Interviewer: What is the target, and where does the binder sit?

Designer: It is a 4-hydroxybenzoyl-CoA thioesterase from Actinomycetes. The site spans an early strand, nearby helices and the C-terminal tail. The structures and binding effects here may be plausible, but all are computed, not measured.

Interviewer: The target sequence is: MPPESADRPTSRDFPVHWPVSTRWTDNDMFGHLNNAVYYALFDTAINGWINTTVDVDPVSAPWLGVVAESGCQYFAELRFPDPLTVGLSVARLGNSSVTYRLALFERDAVQVAAIGHWVHVYVDRSTRRPVPIPEAIRSLLETARVE

The starting binder, a 72-residue miniprotein, is: EVFNLATFYKDDGKPRVKLSSDKPNYPIYIYEIKSAKQISKDIFLFRTASGALLELDLKKKKLRYLGREEKQ

Predicted structure:
């Protein structure tokens, strides 16, 4: 894992920023965020963005977005109570699937401390077979899509 | 209402717009602007560097995706 690279994205490469909070217990015994916390923050940012922006009830909708894949690369340490932000972009947008690119960084920082990816597949709630991404969600995802 | 503050600025020589809110649990949008046109007093149409066409309504404080143009 390279510590820093001229080709590494920065916070500028993510059109959606979602401020996130951490808790006292998110630090491990070494005084830094446990790696698993990064996934919770990414999950919060993705779903927070979708569900506060699109007027649908995720409990009752006839479809749902399920997580098919996720991963994270770590470059620098973060800790409670650093003021943190998740940067979010849409790297790939298919018929039923979306791939997010994510970053975690201190508020206003250019350098990112971690980069992740997350794949949602939209499925019918009852059959669990893939369905097209709902149009309202697709339109929102397009505002964050990058090449 | 998607934002309550819109800020136009330059960063690294490139024009950008930031759309933000002072409410908790709200997204902040940051776009590099490839081109922009004011189509009425309160409405801007702009193309992002990634090719999206977005309508920004400053009065209603809304952002709407209109489509995506070919990047070439």
């Amino acid at each position: 894992m390279p510590p820093e690279s001229a080709d590494r994205p920065t916070s500028r490469d993510f059109p959606v920023h979602w401020p996130v909070s951490t808790r006292w217990t998110d630090n491990d015994m070494f005084g830094h965020l446990n790696n698993a916390v990064y996934y919770a923050l990414f999950d919060t940012a993705i779903n927070g963005w979708i569900n506060t922006t699109v007027d649908v009830d995720p409990v009752s909708a006839p479809w749902l977005g399920v997580v098919a894949e996720s991963g994270c690369q770590y470059f620098a340490e973060l800790r409670f109570p650093d003021p943190l932000t998740v940067g979010l972009s849409v790297a790939r947008l298919g018929n039923s699937s979306v791939t997010y690119r994510l970053a975690l960084f201190e508020r206003d920082a250019v350098q990112v401390a971690a980069i992740g990816h997350w794949v949602h597949v939209y499925v019918d709630r009852s059959t669990r077979r893939p369905v097209p991404i709902p149009e309202a969600i697709r339109s929102l995802l397009e505002t964050a899509r990058v090449e | 209402e998607v934002f309550n503050l819109a800020t136009f600025y330059k960063d690294d020589g490139k024009p950008r717009v930031k759309l933000s809110s002072d409410k908790p649990n709200y997204p902040i949008y940051i776009y590099e602007i490839k081109s922009a046109k004011q189509i009425s007093k309160d409405i801007f149409l702009f193309r992002t560097a990634s090719g999206a066409l977005l309508e920004l309504d400053l009065k209603k404080k809304k952002l709407r995706y209109l489509g995506r143009e070919e990047k070439q």

What happens when the binder's Ile28 goes to Lys and Lys71 to Gln?

Designer: That mutant scores far below the start. Residue 28 keeps its backbone hydrogen bond to the target's His17, but Gln71 loses the salt bridge to the target's Glu147, and packing falls away elsewhere. Either replacement could be responsible.

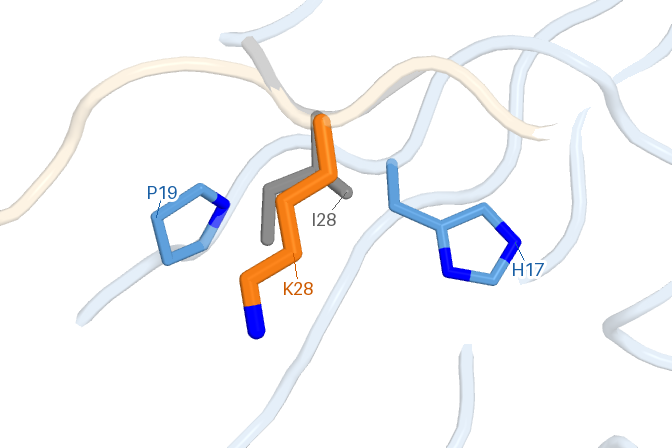
Ile28 to Lys near His17 and Pro19, with the old side chain gray, the new one orange and target residues blue. Throughout, dashed lines are the polar contacts of just the one model drawn; the discussion ignores those that don't recur across predictions.

Interviewer: What about Thr7 to Ala with Tyr26 to Arg?

Designer: The pair is predicted to bind better and becomes the parent sequence, the best design so far. The contacts don't explain why. Position 7 has no steady contact either way, while loop residue 26 only grazes the target's Trp18 and Pro19, trading a brush with His17 for one with Thr52.

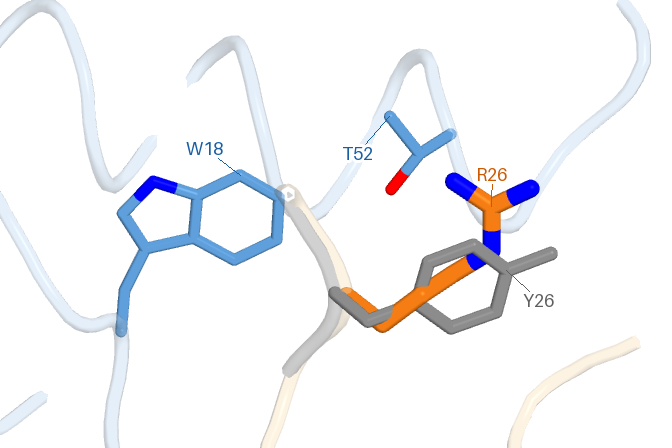
Tyr26 to Arg beside the target's Trp18 and Thr52.

Interviewer: And Tyr31 to Lys with Lys71 to Glu?

Designer: This scores far below the parent sequence, with no reliable placement on the target. Tyr31 normally packs against the target's Pro15 and Thr143 and hydrogen-bonds to the Thr143 backbone. Lysine may replace that ring poorly, and Glu71 could repel the target's Glu147.

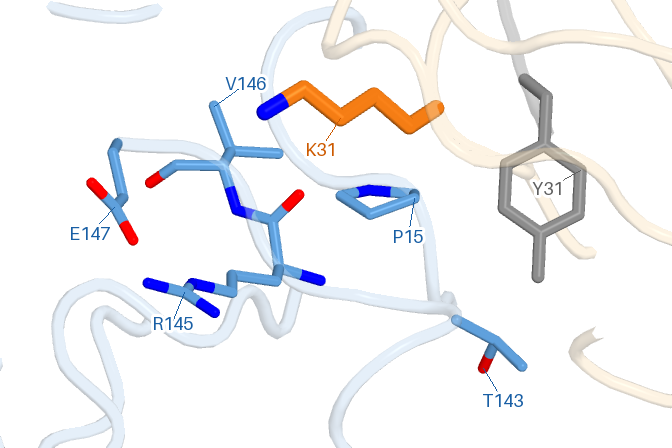
Tyr31 to Lys, laid onto the earlier pose, with the target's Pro15, Thr143 and Arg145 to Glu147.

Interviewer: How does Arg16 to Trp do?

Designer: It scores above the parent sequence and is carried forward. The binder's Arg16, on its second strand, presses against the target's Arg12, putting two positive charges together. Tryptophan still packs there, probably removing the repulsion and offering a ring that suits arginine. The binder's Asp11 stops packing on Arg12 but keeps its salt bridge.

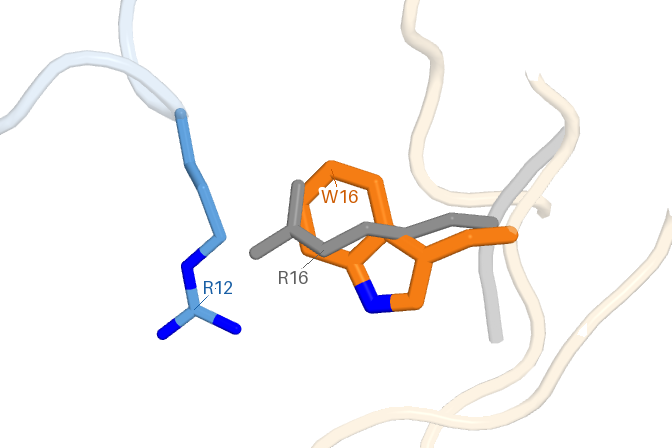
Arg16 to Trp beside the target's Arg12.

Interviewer: Suppose Ile30 goes to Tyr and Tyr65 to Phe.

Designer: Predicted binding is far worse, and the binder shifts. Residue 30's backbone bond moves from the target's Pro15 to His17, which Ile28 no longer bonds to, suggesting that the binder's third strand has slipped. Phe65 still packs but lacks the hydroxyl that bonds to the target's Glu142.

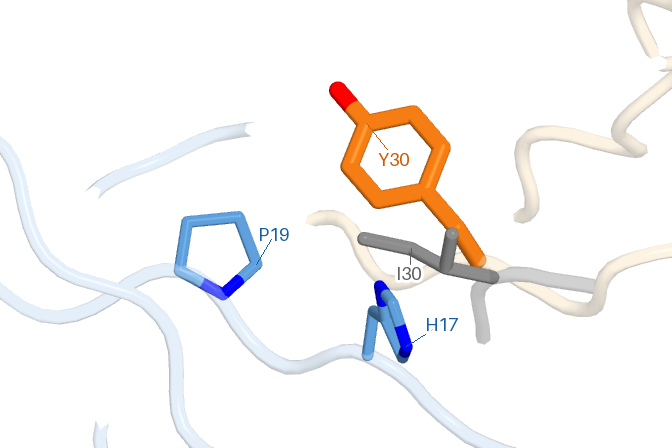
Ile30 to Tyr near the target's His17 and Pro19, with the old binder laid onto the new pose.

Interviewer: What if Tyr65 to Phe comes with Ile28 to Thr?

Designer: That scores far below the parent sequence, and its position is uncertain. In the parent sequence, Ile28 packs on the target's His17 and Pro19. Threonine offers less nonpolar surface and Phe65 lacks the hydroxyl, but their effects can't be separated.

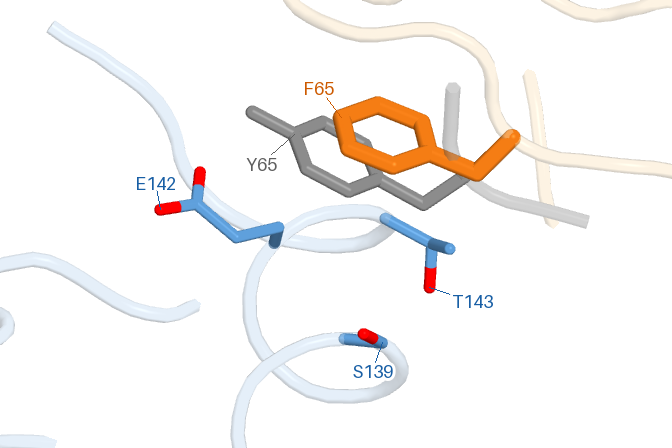
Tyr65 to Phe, laid onto the earlier pose, with the target's Ser139, Glu142 and Thr143.

Interviewer: And Ile30 to Tyr alone?

Designer: It is predicted to bind far worse, without a dependable pose, so this replacement is enough to do harm. Isoleucine favors strands and packs on the target's His17. The larger ring may not fit there while the backbone pairs with Pro15.

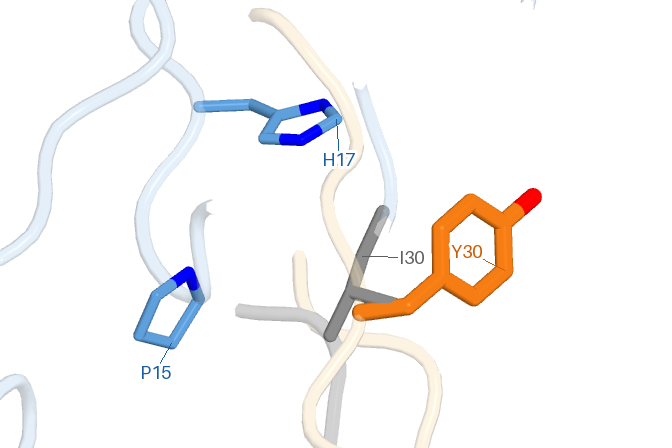
Ile30 to Tyr, laid onto the earlier pose, with the target's Pro15 and His17.

Interviewer: What does Trp16 to Met do?

Designer: The mutant scores below the parent sequence. Methionine hardly reaches the target's Arg12, where tryptophan packs. It is uncharged too, so the broad ring seems to contribute something beyond removing a positive charge.

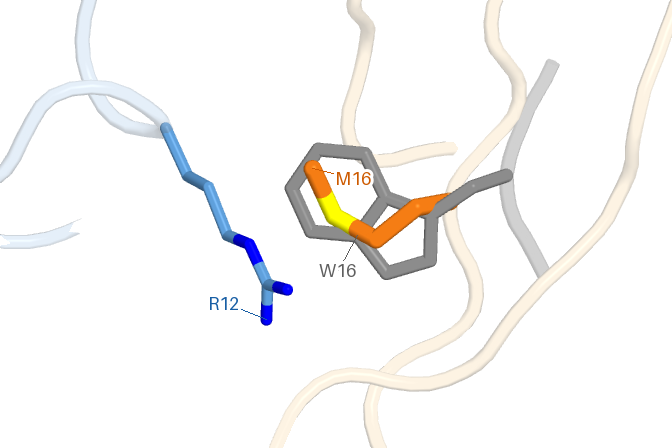
Trp16 to Met beside the target's Arg12.

Interviewer: How about Leu54 to Asn?

Designer: Binding is predicted to be worse. Leucine, on the sixth strand, rests against the target's Thr143, whereas asparagine makes only faint contact. A polar amide probably covers that threonine less well than a nonpolar side chain.

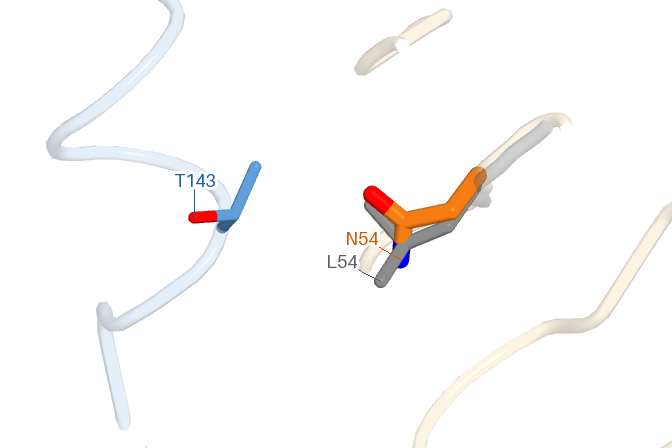
Leu54 to Asn beside the target's Thr143.

Interviewer: And Ile30 to Leu with Leu54 to Tyr?

Designer: Together they score far below the parent sequence. Leu30 keeps isoleucine's contacts, and Tyr54 packs on the target's Thr143 and adds a bond to its backbone. However, the binder's Tyr31 and Tyr65 lose some packing, and its Arg68 replaces Ser50 in bonding to the target's Arg145. The new ring may crowd its neighbors, though Leu30 could also matter.

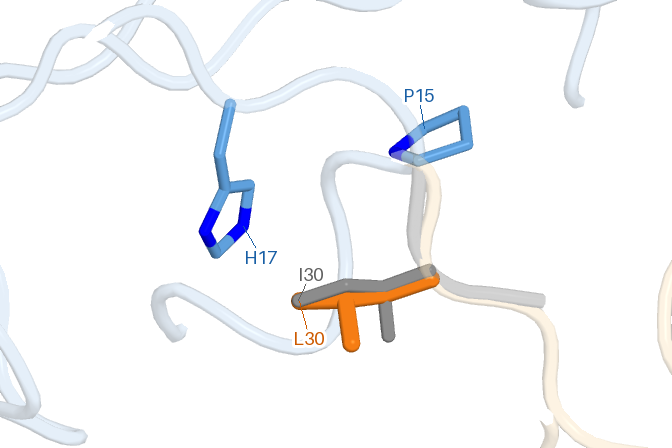
Ile30 to Leu beside the target's Pro15 and His17.

Interviewer: What happens with Ile28 to Ala?

Designer: It is predicted to bind far worse, and the pose moves. The backbone bond to the target's His17 survives, but packing on His17 and Pro19 disappears. Strand pairing apparently needs a substantial side chain to hold it in place.

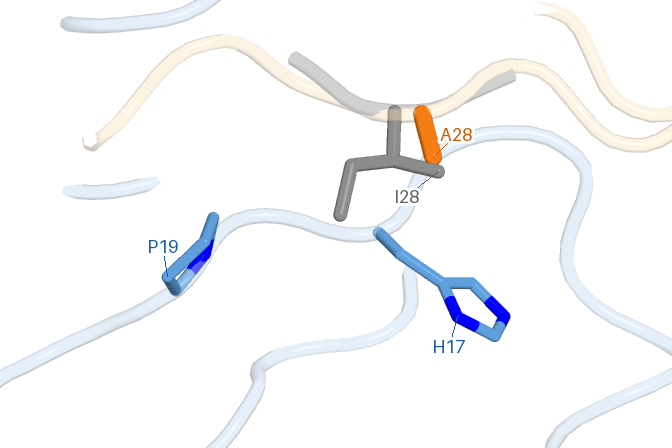
Ile28 to Ala beside the target's His17 and Pro19.

Interviewer: Take Asp11 to Gln with Arg26 to Asn.

Designer: The parent sequence scores above this mutant. Gln11 hydrogen-bonds to and packs on the target's Arg12, but cannot form aspartate's salt bridge. Residue 26 stays marginal, and the binder's Ile28 loses its packing on Pro19. The missing charge is a plausible cause, though it isn't isolated.

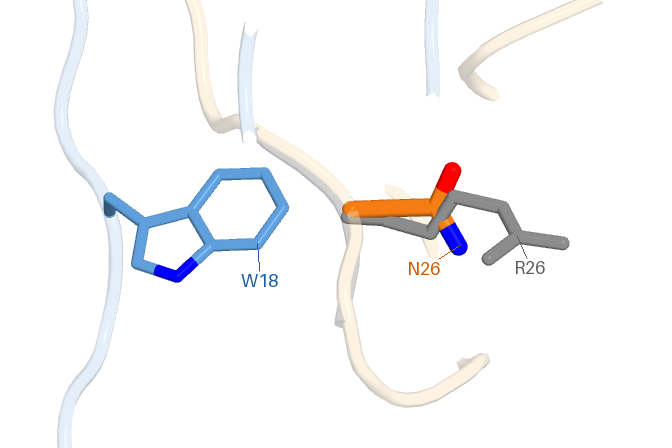
Arg26 to Asn near the target's Trp18.

Interviewer: And Tyr31 to Asn?

Designer: It scores far below the parent sequence. Asparagine only skims the target's Pro15 and Thr143, and the hydrogen bond is gone. Tyrosine's length and ring appear to bridge these two parts of the site.

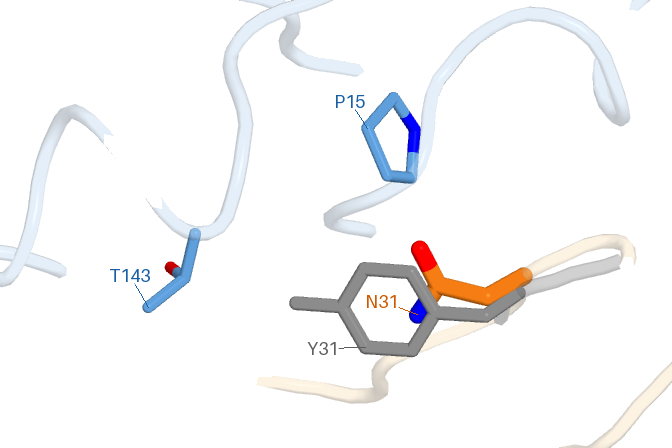
Tyr31 to Asn with the target's Pro15 and Thr143.

Interviewer: What about Ile28 to Thr with Tyr31 to Pro?

Designer: The prediction is for far worse binding. Thr28 keeps the backbone bond to the target's His17 but loses the packing. Pro31 scarcely meets the target's Pro15 and leaves Thr143 altogether. Proline also suits strands poorly, so both replacements may contribute.

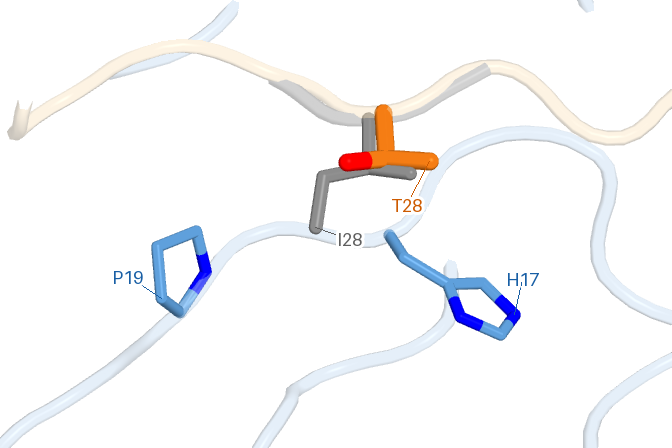
Ile28 to Thr beside the target's His17 and Pro19.

Interviewer: How do Ile28 to Met and Tyr65 to Thr fare?

Designer: They score below the parent sequence. Met28 retains its bond and packing with the target's His17 but misses Pro19. Thr65 bonds to the backbone of the target's Glu142 and Thr143 but leaves Ser139, while the binder's Tyr31 and Leu54 stop packing on Thr143. The new bonds don't seem to repay the lost packing.

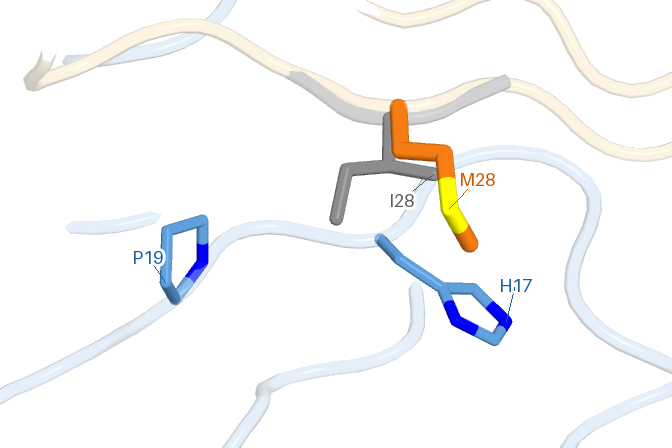
Ile28 to Met beside the target's His17 and Pro19.

Interviewer: And Ile30 to Lys with Arg68 to Trp?

Designer: That is predicted to bind far worse, with no trustworthy pose. Arg68, on the seventh strand, normally forms a salt bridge and a hydrogen bond with the target's Glu142 and packs on Arg145. Tryptophan cannot supply the charge, and Lys30 puts one where isoleucine packs on the target's His17. Either might be costly.

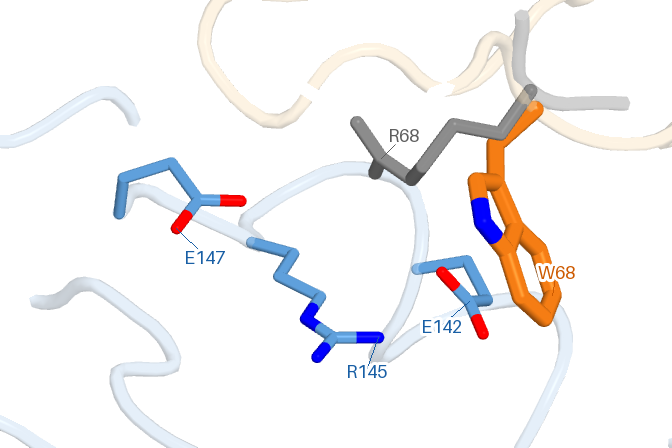
Arg68 to Trp with the target's Glu142, Arg145 and Glu147.

Interviewer: What does Arg68 to Gln do by itself?

Designer: It scores far below the parent sequence and has no convincing placement. Glutamine would remove the like-charge pairing with the target's Arg145, but it is shorter and cannot salt-bridge to Glu142. Arginine's attraction and reach apparently outweigh the repulsion.

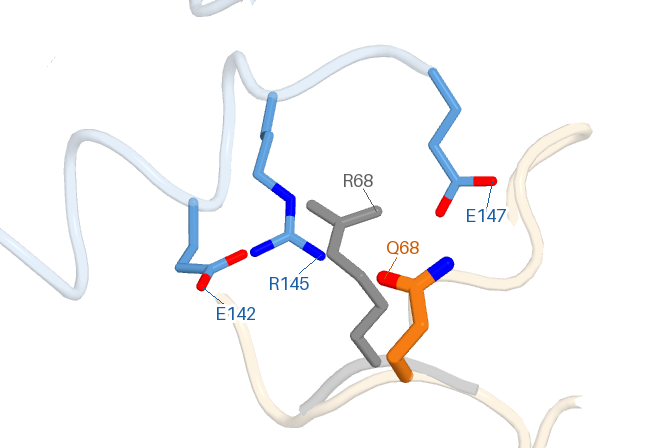
Arg68 to Gln, laid onto the earlier pose, with the target's Glu142, Arg145 and Glu147.

Interviewer: And Asp11 to Asn with Arg26 to Glu?

Designer: This mutant is predicted to bind worse. Asn11 packs on the target's Arg12 without the salt bridge, and Glu26, like arginine, just brushes the target's Trp18 and Pro19. That fits a preference for negative charge at position 11, although residue 26 again changes alongside it.

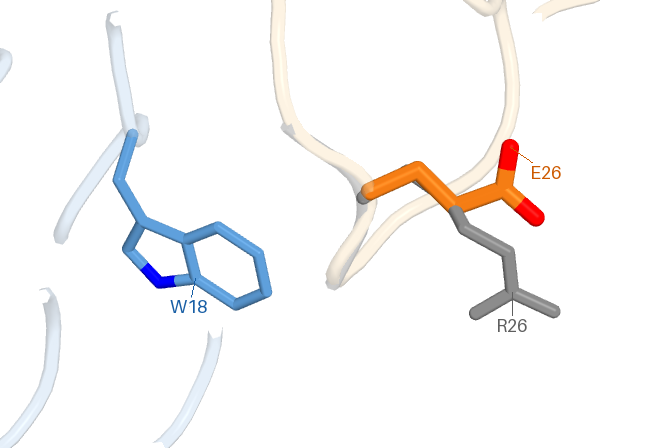
Arg26 to Glu near the target's Trp18.

Interviewer: Which design comes out best overall?

Designer: The one carrying Thr7 to Ala, Arg16 to Trp and Tyr26 to Arg. It scores far above the start, and its interface is confidently predicted.

Its sequence is: EVFNLAAFYKDDGKPWVKLSSDKPNRPIYIYEIKSAKQISKDIFLFRTASGALLELDLKKKKLRYLGREEKQ

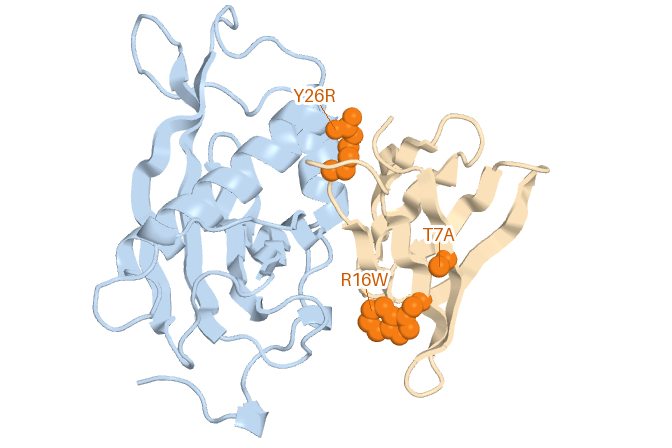
The final complex, with the target pale blue, the binder pale orange and the side chains that differ from the start as orange spheres.

Interviewer: So what does this target want from a binder?

Designer: The predictions favor a strand that pairs with the target's Pro15 and His17, with isoleucine at binder positions 28 and 30 and a tyrosine at 31 reaching Thr143. The binder's Asn25, Pro27 and Tyr29 cover the target's Val16, Trp18 and Trp49, though no mutant tests them.

Near the target's C-terminus, they favor nonpolar Leu54 against Thr143 and long, positive Arg68 against Glu142. Tyr65 fits there too, though it is never replaced alone. Against the target's Arg12, they favor an aromatic ring at position 16 and, less certainly, an acid at 11.

They argue against shrinking residue 28 or 31, putting a bulky ring at 30, neutralizing 68, or placing a positive charge at 16. Nor do they reward extra hydrogen bonds that come at the expense of existing packing.